Editing a nanobody against a PadR family regulator

A tyrosine sits on a helix of our target, a PadR family transcriptional regulator, offering a binder both a broad aromatic face and a hydroxyl group. The site around it mixes greasy side chains with positively charged lysines, and the binder is a nanobody. All the structures and binding outcomes here are computed, and none is measured.

Target: MSVRSQLLKGVLDGCVLSIIEKETVYGYELSKKLQEAGLDDVSEGTIYPVLLRLQKNGYIRGDMRPSESGPNRKYYSLTDEGRAALNELAVEWERIAEPVTSLMKRGNKND

Starting nanobody: EVQLVESGGGVVQPGRSLRLSCAASGFTISDYDMHWVRQAPGKGLEWIGNIDVVATTYYNPSLKSLVTISRDDSTNTLYLQMNSLRAEDTAIYYCARDLQDGAPYKSRDGGGSWGKGTLVTVSS

Folding the sequences together gives this model.
């Protein structure tokens, strides 16, 4: 597991839940939205295991929707447990993000 | 090595029921969405349904009253129960493991692992 993958492991679930909270999406749309937010190396193949885990843990639910001209697609939405998990993760992220950033700065000096 | 082996096909009379099996090896079947797909002679692939990691099943609306998907985690086996078989149900039946939250049933090359299929012929 790369250093980037290790860092993302702690926060990717929250990023995925945040996008799903805002709108019901399927995996391609989710991957695209993560890339647009600046996580541009997160592919569908990286996202799919996250979706499986979140569903198995009860944080999201899937819904297969019919399609006339293409494959049926599985769309995701948050469960009540998923909303609670996202809220907790967001609160804890806000508590640690600035201290972690400050501690990791390289060669920066404010005075 | 990942393998999916379908079995239980054969010649069956209209109106009868048939249960197909898909024995999986090289992975745990309950960790993936698993699909049944069929291909009638001269036709494209038709999605039958799937069972997801929390054992929720989804079906093609046109087949919903005729089929049931289940799995046995202790034997790592996926099942398709088909009832009230008709001549139009004659097809090769495949099981597939979904690898990309995509549509493995769109083509045999699209985002999944596939078995070799089992032929069901509904004929008097």
């Amino acid at each position: 597991m790369s250093v980037r993958s290790q860092l993302l492991k702690g926060v990717l679930d929250g990023c995925v839940l945040s996008i799903i909270e805002k709108e019901t999406v399927y995996g391609y749309e989710l991957s695209k939205k993560l890339q647009e937010a600046g996580l541009d190396d997160v592919s569908e193949g990286t996202i799919y295991p996250v979706l499986l885990r979140l569903q198995k843990n009860g944080y999201i639910r899937g819904d297969m929707r019919p399609s006339e001209s293409g494959p049926n697609r599985k769309y995701y939405s948050l469960t009540d447990e998923g909303r609670a998990a996202l809220n907790e993760l967001a609160v804890e992220w806000e508590r640690i993000a600035e201290p972690v950033t400050s501690l990791m700065k390289r060669g920066n000096k404010n005075d | 090595e990942v393998q999916l082996v379908e079995s239980g096909g054969g010649v069956v009379q209209p109106g009868r029921s048939l249960r197909l099996s898909c024995a999986a090896s090289g992975f745990t079947i309950s960790d993936y969405d698993m699909h049944w797909v069929r291909q009638a002679p001269g036709k494209g692939l038709e999605w039958i349904g799937n069972i997801d990691v929390v054992a929720t099943t989804y079906y093609n609306p046109s087949l919903k009253s005729l089929v049931t998907i289940s799995r046995d985690d202790s034997t790592n086996t996926l099942y398709l129960q088909m009832n009230s078989l008709r001549a139009e149900d004659t097809a090769i039946y495949y099981c597939a493991r979904d690898l990309q939250d995509g549509a493995p049933y769109k083509s045999r090359d699209g985002g999944g692992s596939w078995g070799k299929g089992t032929l069901v012929t509904v004929s008097s």

Numbering runs sequentially along each chain, without an antibody scheme, and the tyrosine is target Y48. The nanobody approaches mainly through its loops CDR1, CDR2 and CDR3. Every edit is in the binder, and each mutant is compared with the reference, the best design so far.

The first mutant changes Y to F at position 58 in CDR2 and Q to W at position 100 in CDR3. Y58 lies against target D63 and M64 and hydrogen-bonds to the G62 backbone, while Q100 just grazes Y48. The modelled interaction gets stronger, and this becomes the reference. The pose shifts: F58 loses the hydrogen bond but keeps its packing, and W100 spreads across target G27, Y28, S31, E44, I47, Y48 and L51. Burying that large ring plausibly drives the gain, though neither edit is tested alone.

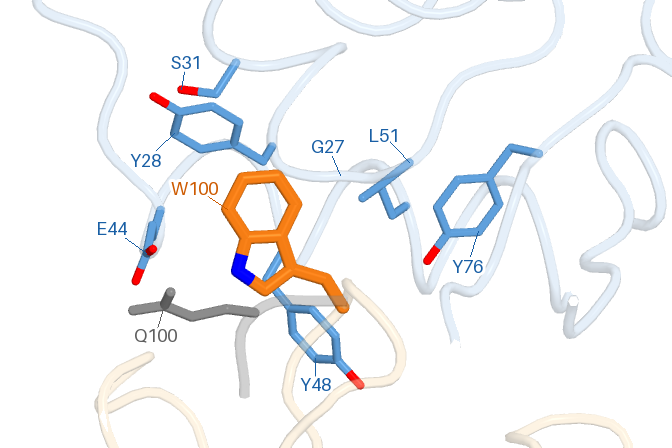
Q to W at position 100, with the old side chain gray, the new one orange and target residues, including Y28, Y48 and L51, blue. Throughout, dashed lines are the polar contacts of just the one model drawn; the description keeps to bonds found in a majority of the models.

Next come D to S at position 52, F to R at position 58, D to L at position 98 and D to N at position 101. D52 forms a salt bridge with target K74, F58 covers D63 and M64, and D98 has no stable partner. D101 pairs with target R73 and bonds to K74, backbone to backbone. This is a far poorer predicted binder, with no reliable pose. Removing acids beside a basic patch may be responsible.

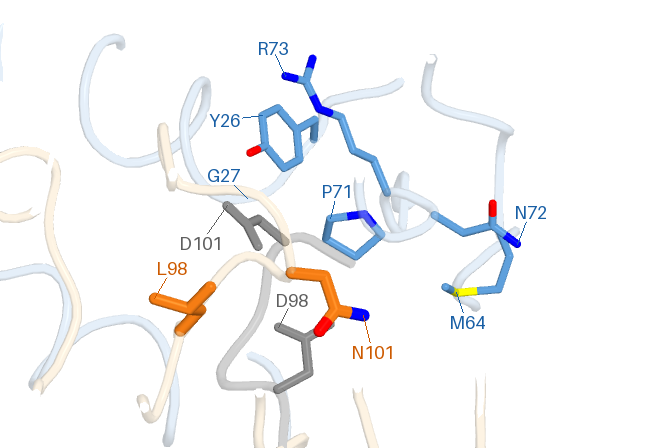
D to N at position 101 and D to L at position 98, with target Y26, N72 and R73.

Another mutant combines V to A at position 53 with A to I at position 103. V53 rests on target L52 and Q55, and A103 brushes P71, N72 and R73. The pair is predicted to be very harmful, leaving the binder's placement uncertain. Alanine may be too short to reach the helix, or isoleucine may crowd the loop.

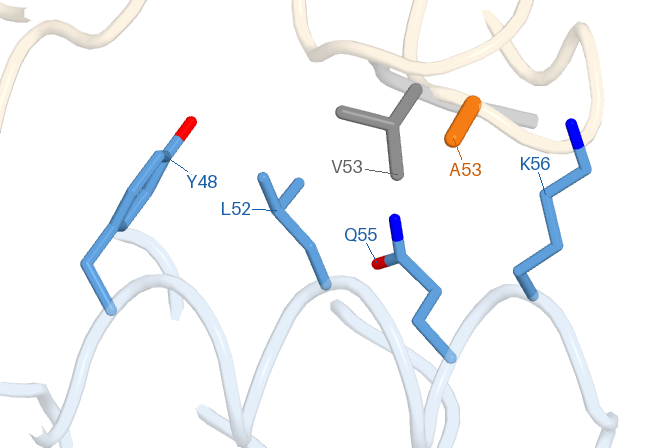
V to A at position 53, with target L52, Q55 and K56.

Now the edits are Y to L at position 32, D to W at position 33, W to I at position 100 and G to T at position 102. Y32 and W100 both contact target Y48, D33 forms a salt bridge with K74, and G102 skims M64 and N72 through K74. The modelled interaction gets much weaker, and no dependable pose emerges. Losing a charge pair and aromatic packing together could explain it.

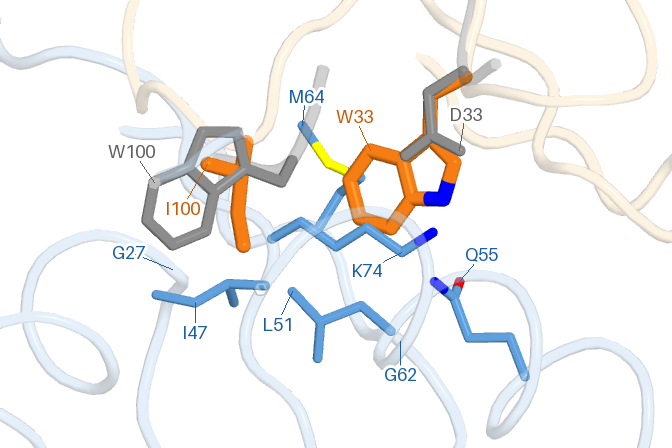
W to I at position 100 and D to W at position 33, with target I47, L51 and K74.

Within CDR3, W to E at position 100 is paired with Y to G at position 105. W100 covers the patch around target Y48, while Y105 leans on P71 and hydrogen-bonds to N72. The result is a much poorer predicted binder that cannot be placed reliably. Glutamate probably suits the largely nonpolar patch badly, since burying a charge means stripping away its water.

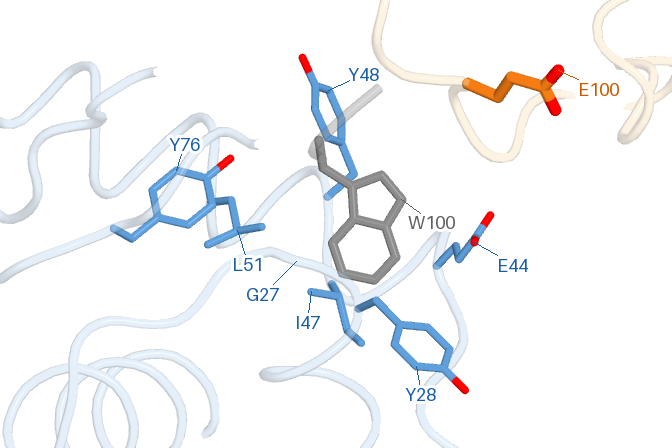
W to E at position 100, with target E44, I47, Y48 and L51.

The next mutant carries Y to V at position 32 and Y to F at position 105. The first tyrosine touches target Y48, and the second P71 and N72. Together the edits are predicted to be harmful. V32 still reaches Y48, but F105 holds no lasting contact. The lost hydrogen bonds to N72 may matter, as may the smaller surface of valine.

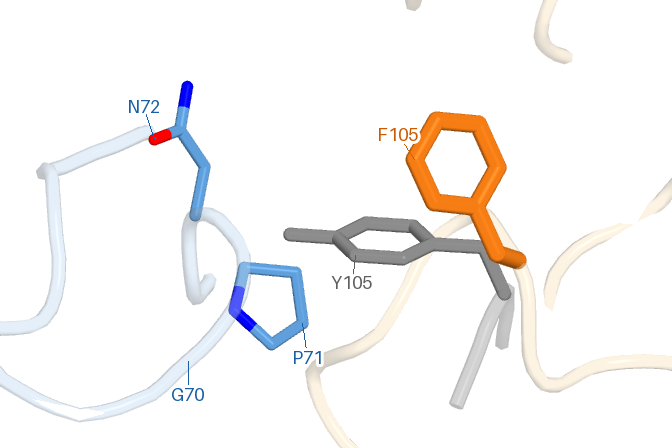
Y to F at position 105, with target G70, P71 and N72.

N to W at position 50 comes with W to S at position 100. N50 sits against target M64, and W100 spans the Y48 patch. Here the modelled interaction gets weaker. W50 reaches target M64 and K74, but S100 hardly meets Y48, and binder D31 and Y32 lose their contacts with that tyrosine too. A ring added in CDR2 apparently does not replace the one removed from CDR3.

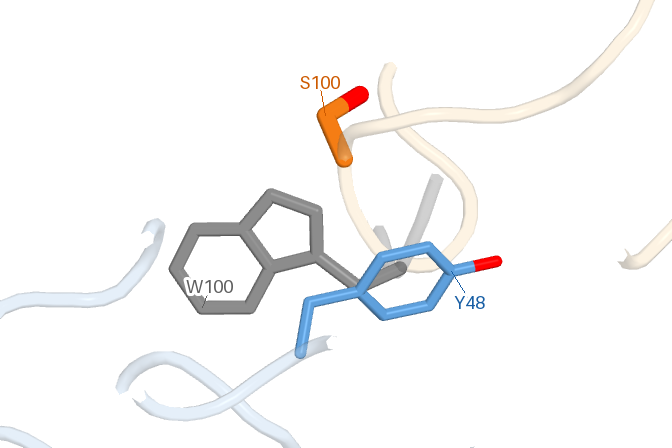
W to S at position 100, with target Y48.

Then come V to Y at position 54 and Y to T at position 105. V54 lightly touches target Q55 and K56, while Y105 engages P71 and N72. This mutant is a far poorer predicted binder and has no settled pose. Tyrosine might be too bulky beside the helix, but its effect cannot be separated from the CDR3 edit.

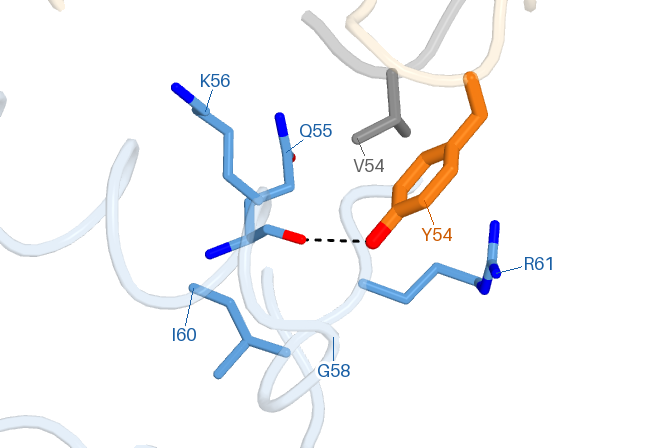
V to Y at position 54, with target Q55, K56 and R61.

A broader mutant changes A to G at position 55, W to F at position 100, A to S at position 103 and Y to S at position 105. A55 has no regular partner, W100 covers the target's Y48 patch, A103 grazes the P71 loop, and Y105 binds against that loop. The modelled interaction gets stronger, and all four edits enter the reference.

F100 nestles against target Y48, L51, L52 and Q55, and its backbone hydrogen-bonds to Y76. S103 meets target P71, while S105 makes no consistent contact, so the tyrosine at 105 is dispensable in this setting. The smaller ring at 100 may fit the helix better, but the credit belongs to the whole set.

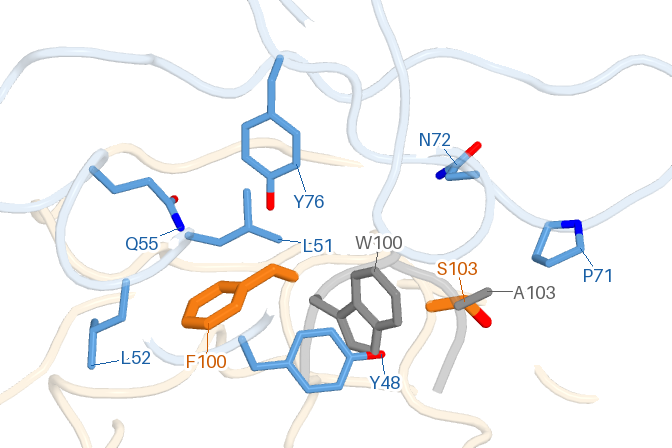
W to F at position 100 and A to S at position 103, with target Y48, L51, P71 and Y76.

The following edits are D to R at position 31, F to L at position 58, F to M at position 100 and D to L at position 101. D31 touches target L52 and pairs with K56, F58 lies on D63 and M64, F100 on the Y48 helix, and D101 bonds to the K74 backbone. The set is predicted to be very harmful, with no trustworthy pose. Arginine may repel K56, and both rings give way to smaller side chains.

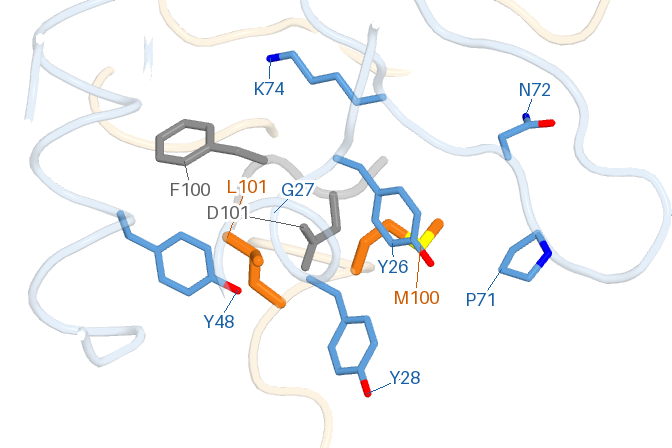
F to M at position 100 and D to L at position 101, with target Y26, Y48 and K74.

Tyrosines arrive together through S to Y at position 30, V to Y at position 53, L to Y at position 99 and D to Y at position 101. The backbones of S30 and D101 bond to target K56 and K74 respectively, V53 contacts L52, Q55 and K56, and L99 touches Y48. The modelled interaction becomes far weaker, and the pose is unresolved. So much added bulk may keep the surfaces apart.

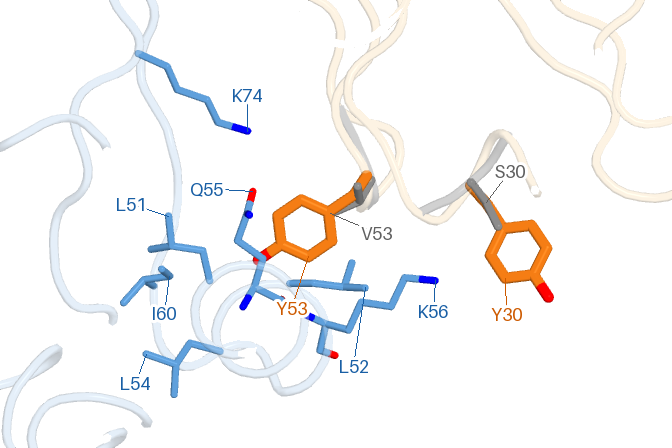
V to Y at position 53 and S to Y at position 30, with target L52, Q55 and K56.

The next pair is D to W at position 33 and G to W at position 102. D33 holds its salt bridge to target K74, which G102 also brushes. A much poorer predicted binder results, without a clear pose. The lysine loses a charge partner, and the two large rings probably lack room around it.

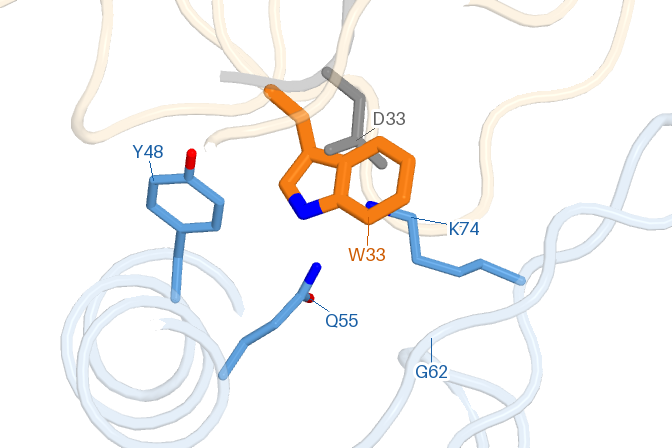
D to W at position 33, with target Y48, Q55, G62 and K74.

In CDR2, V to W at position 53 accompanies V to T at position 54. V53 presses on target L52, Q55 and K56, and V54 skims the latter two. These edits are predicted to be very harmful, and no convincing placement is found. Threonine is about the size of valine, so crowding by tryptophan seems the likelier cause, although added polarity could contribute.

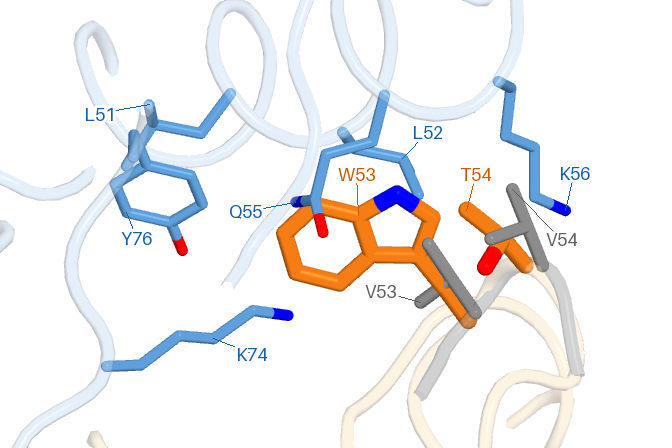
V to W at position 53 and V to T at position 54, with target L52, Q55 and K56.

Another mutant brings D to N at position 31, N to Y at position 50, D to G at position 52 and S to T at position 103. D31 pairs with target K56, N50 and D52 lightly touch M64 and K74 respectively, and S103 rests on P71. The modelled interaction gets much weaker, though a pose remains.

N31 hydrogen-bonds to target K56 and, through its backbone, to Y48. Y50 lies on target M64, T103 bonds to the N72 backbone, and G52 has no stable contact. The new hydrogen bonds may be poor compensation for removing negative charge near two lysines.

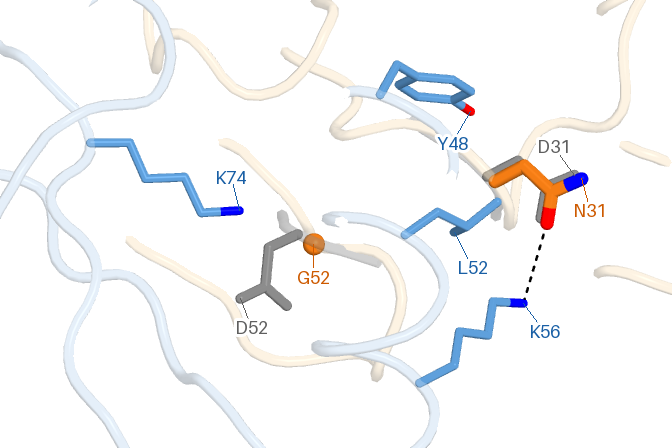
D to N at position 31 and D to G at position 52, with target Y48, L52, K56 and K74.

D to Y at position 33 is now combined with D to E at position 101. Both aspartates engage target K74, the first by charge and the second through the backbone. The mutant is a far poorer predicted binder with an uncertain pose. Because glutamate keeps its charge, suspicion falls on the lost salt bridge at 33, though the extra length at 101 could also disturb CDR3.

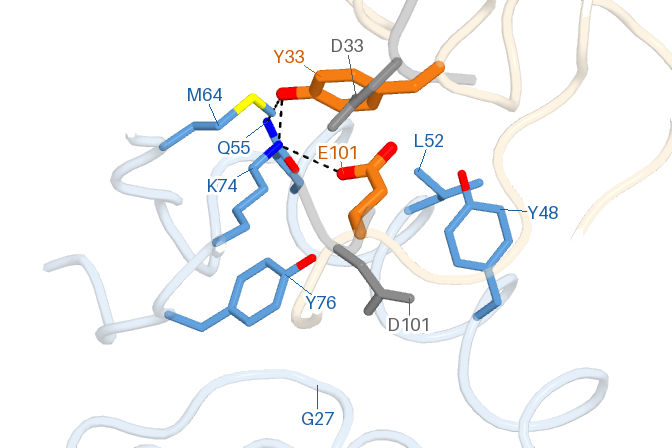
D to E at position 101 and D to Y at position 33, with target G27, Y48 and K74.

A related mutant has D to W at position 33 and G to T at position 102, replacing the salt-bridge partner of target K74 and the glycine that grazes it. The combination is predicted to be very harmful, again without a reliable pose. Besides the missing charge, threonine may resist a backbone shape that glycine adopts easily.

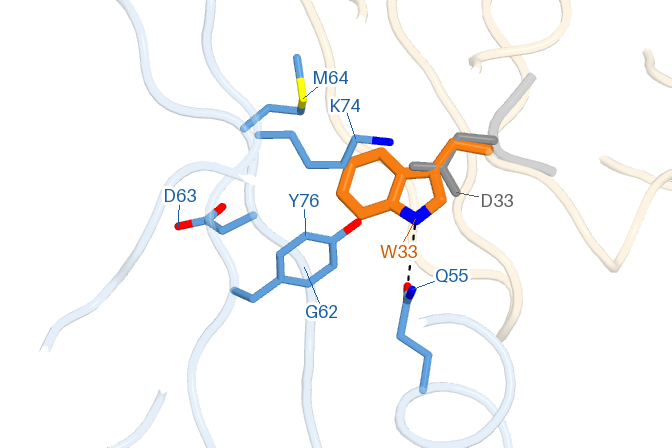
D to W at position 33, with target G62, M64 and K74.

Next are V to E at position 53 and F to E at position 100. Both old residues contact target L52 and Q55, and F100 also meets Y48 and L51. The modelled interaction gets far weaker, and the binder finds no definite position. Despite the lysines nearby, this face of the helix seems to prefer nonpolar partners.

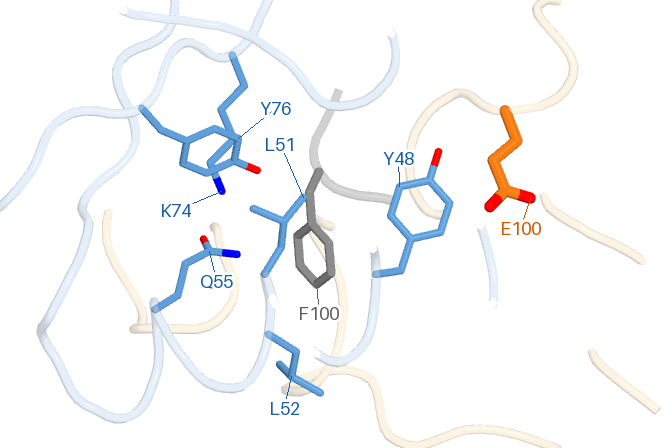
F to E at position 100, with target Y48, L51, L52 and Q55.

I to F at position 29 in CDR1 is paired with D to A at position 98 in CDR3. Neither old residue touches the target consistently. This is a better predicted binder, and both edits join the reference. The new side chains make no lasting target contact either, but binder V54 now rests on target K56 and F100 reaches G27, while binder L99 leaves Y48. Direct contacts do not explain the gain, which might come from how the loops settle.

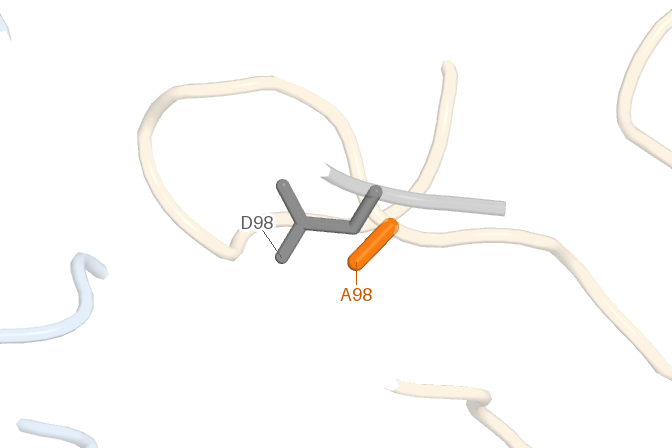
D to A at position 98, with no target residue near enough to draw.

That mutant is the best design overall and a far better predicted binder than the start. It carries F29, G55, F58, A98, F100, S103 and S105 in place of the original residues.

Final nanobody: EVQLVESGGGVVQPGRSLRLSCAASGFTFSDYDMHWVRQAPGKGLEWIGNIDVVGTTFYNPSLKSLVTISRDDSTNTLYLQMNSLRAEDTAIYYCARALFDGSPSKSRDGGGSWGKGTLVTVSS

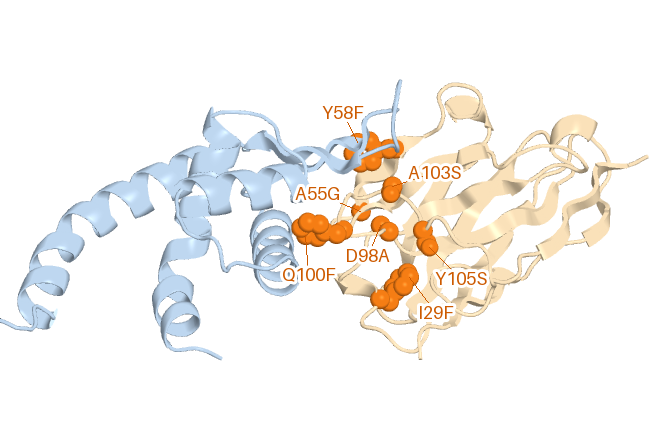
The whole final complex, with the target pale blue, the binder pale orange and the side chains that differ from the start as orange spheres.

For this target, the predictions favor an aromatic ring at binder position 100, where the final phenylalanine lies against target G27, E44, I47 and Y48. They also favor a compact nonpolar side chain at 53, with valine resting on target L52 and Q55, and a ring at 58 over D63 and M64. Around this packing, aspartates at binder positions 31 and 33 pair with target K56 and K74. Binder D101 touches target Y26 and holds the K74 backbone, the S30 backbone bonds to K56, and D52 and G102 look worth keeping.

The predictions disfavor removing the acids near the lysines, putting charge at 53 or 100, and adding bulk at 33, 53 or 102. Since every mutant carries several edits, these preferences are inferred from combinations. Taken together, they point to a binder that covers the Y48 helix with well-sized nonpolar side chains and saves its negative charges for the target's basic residues.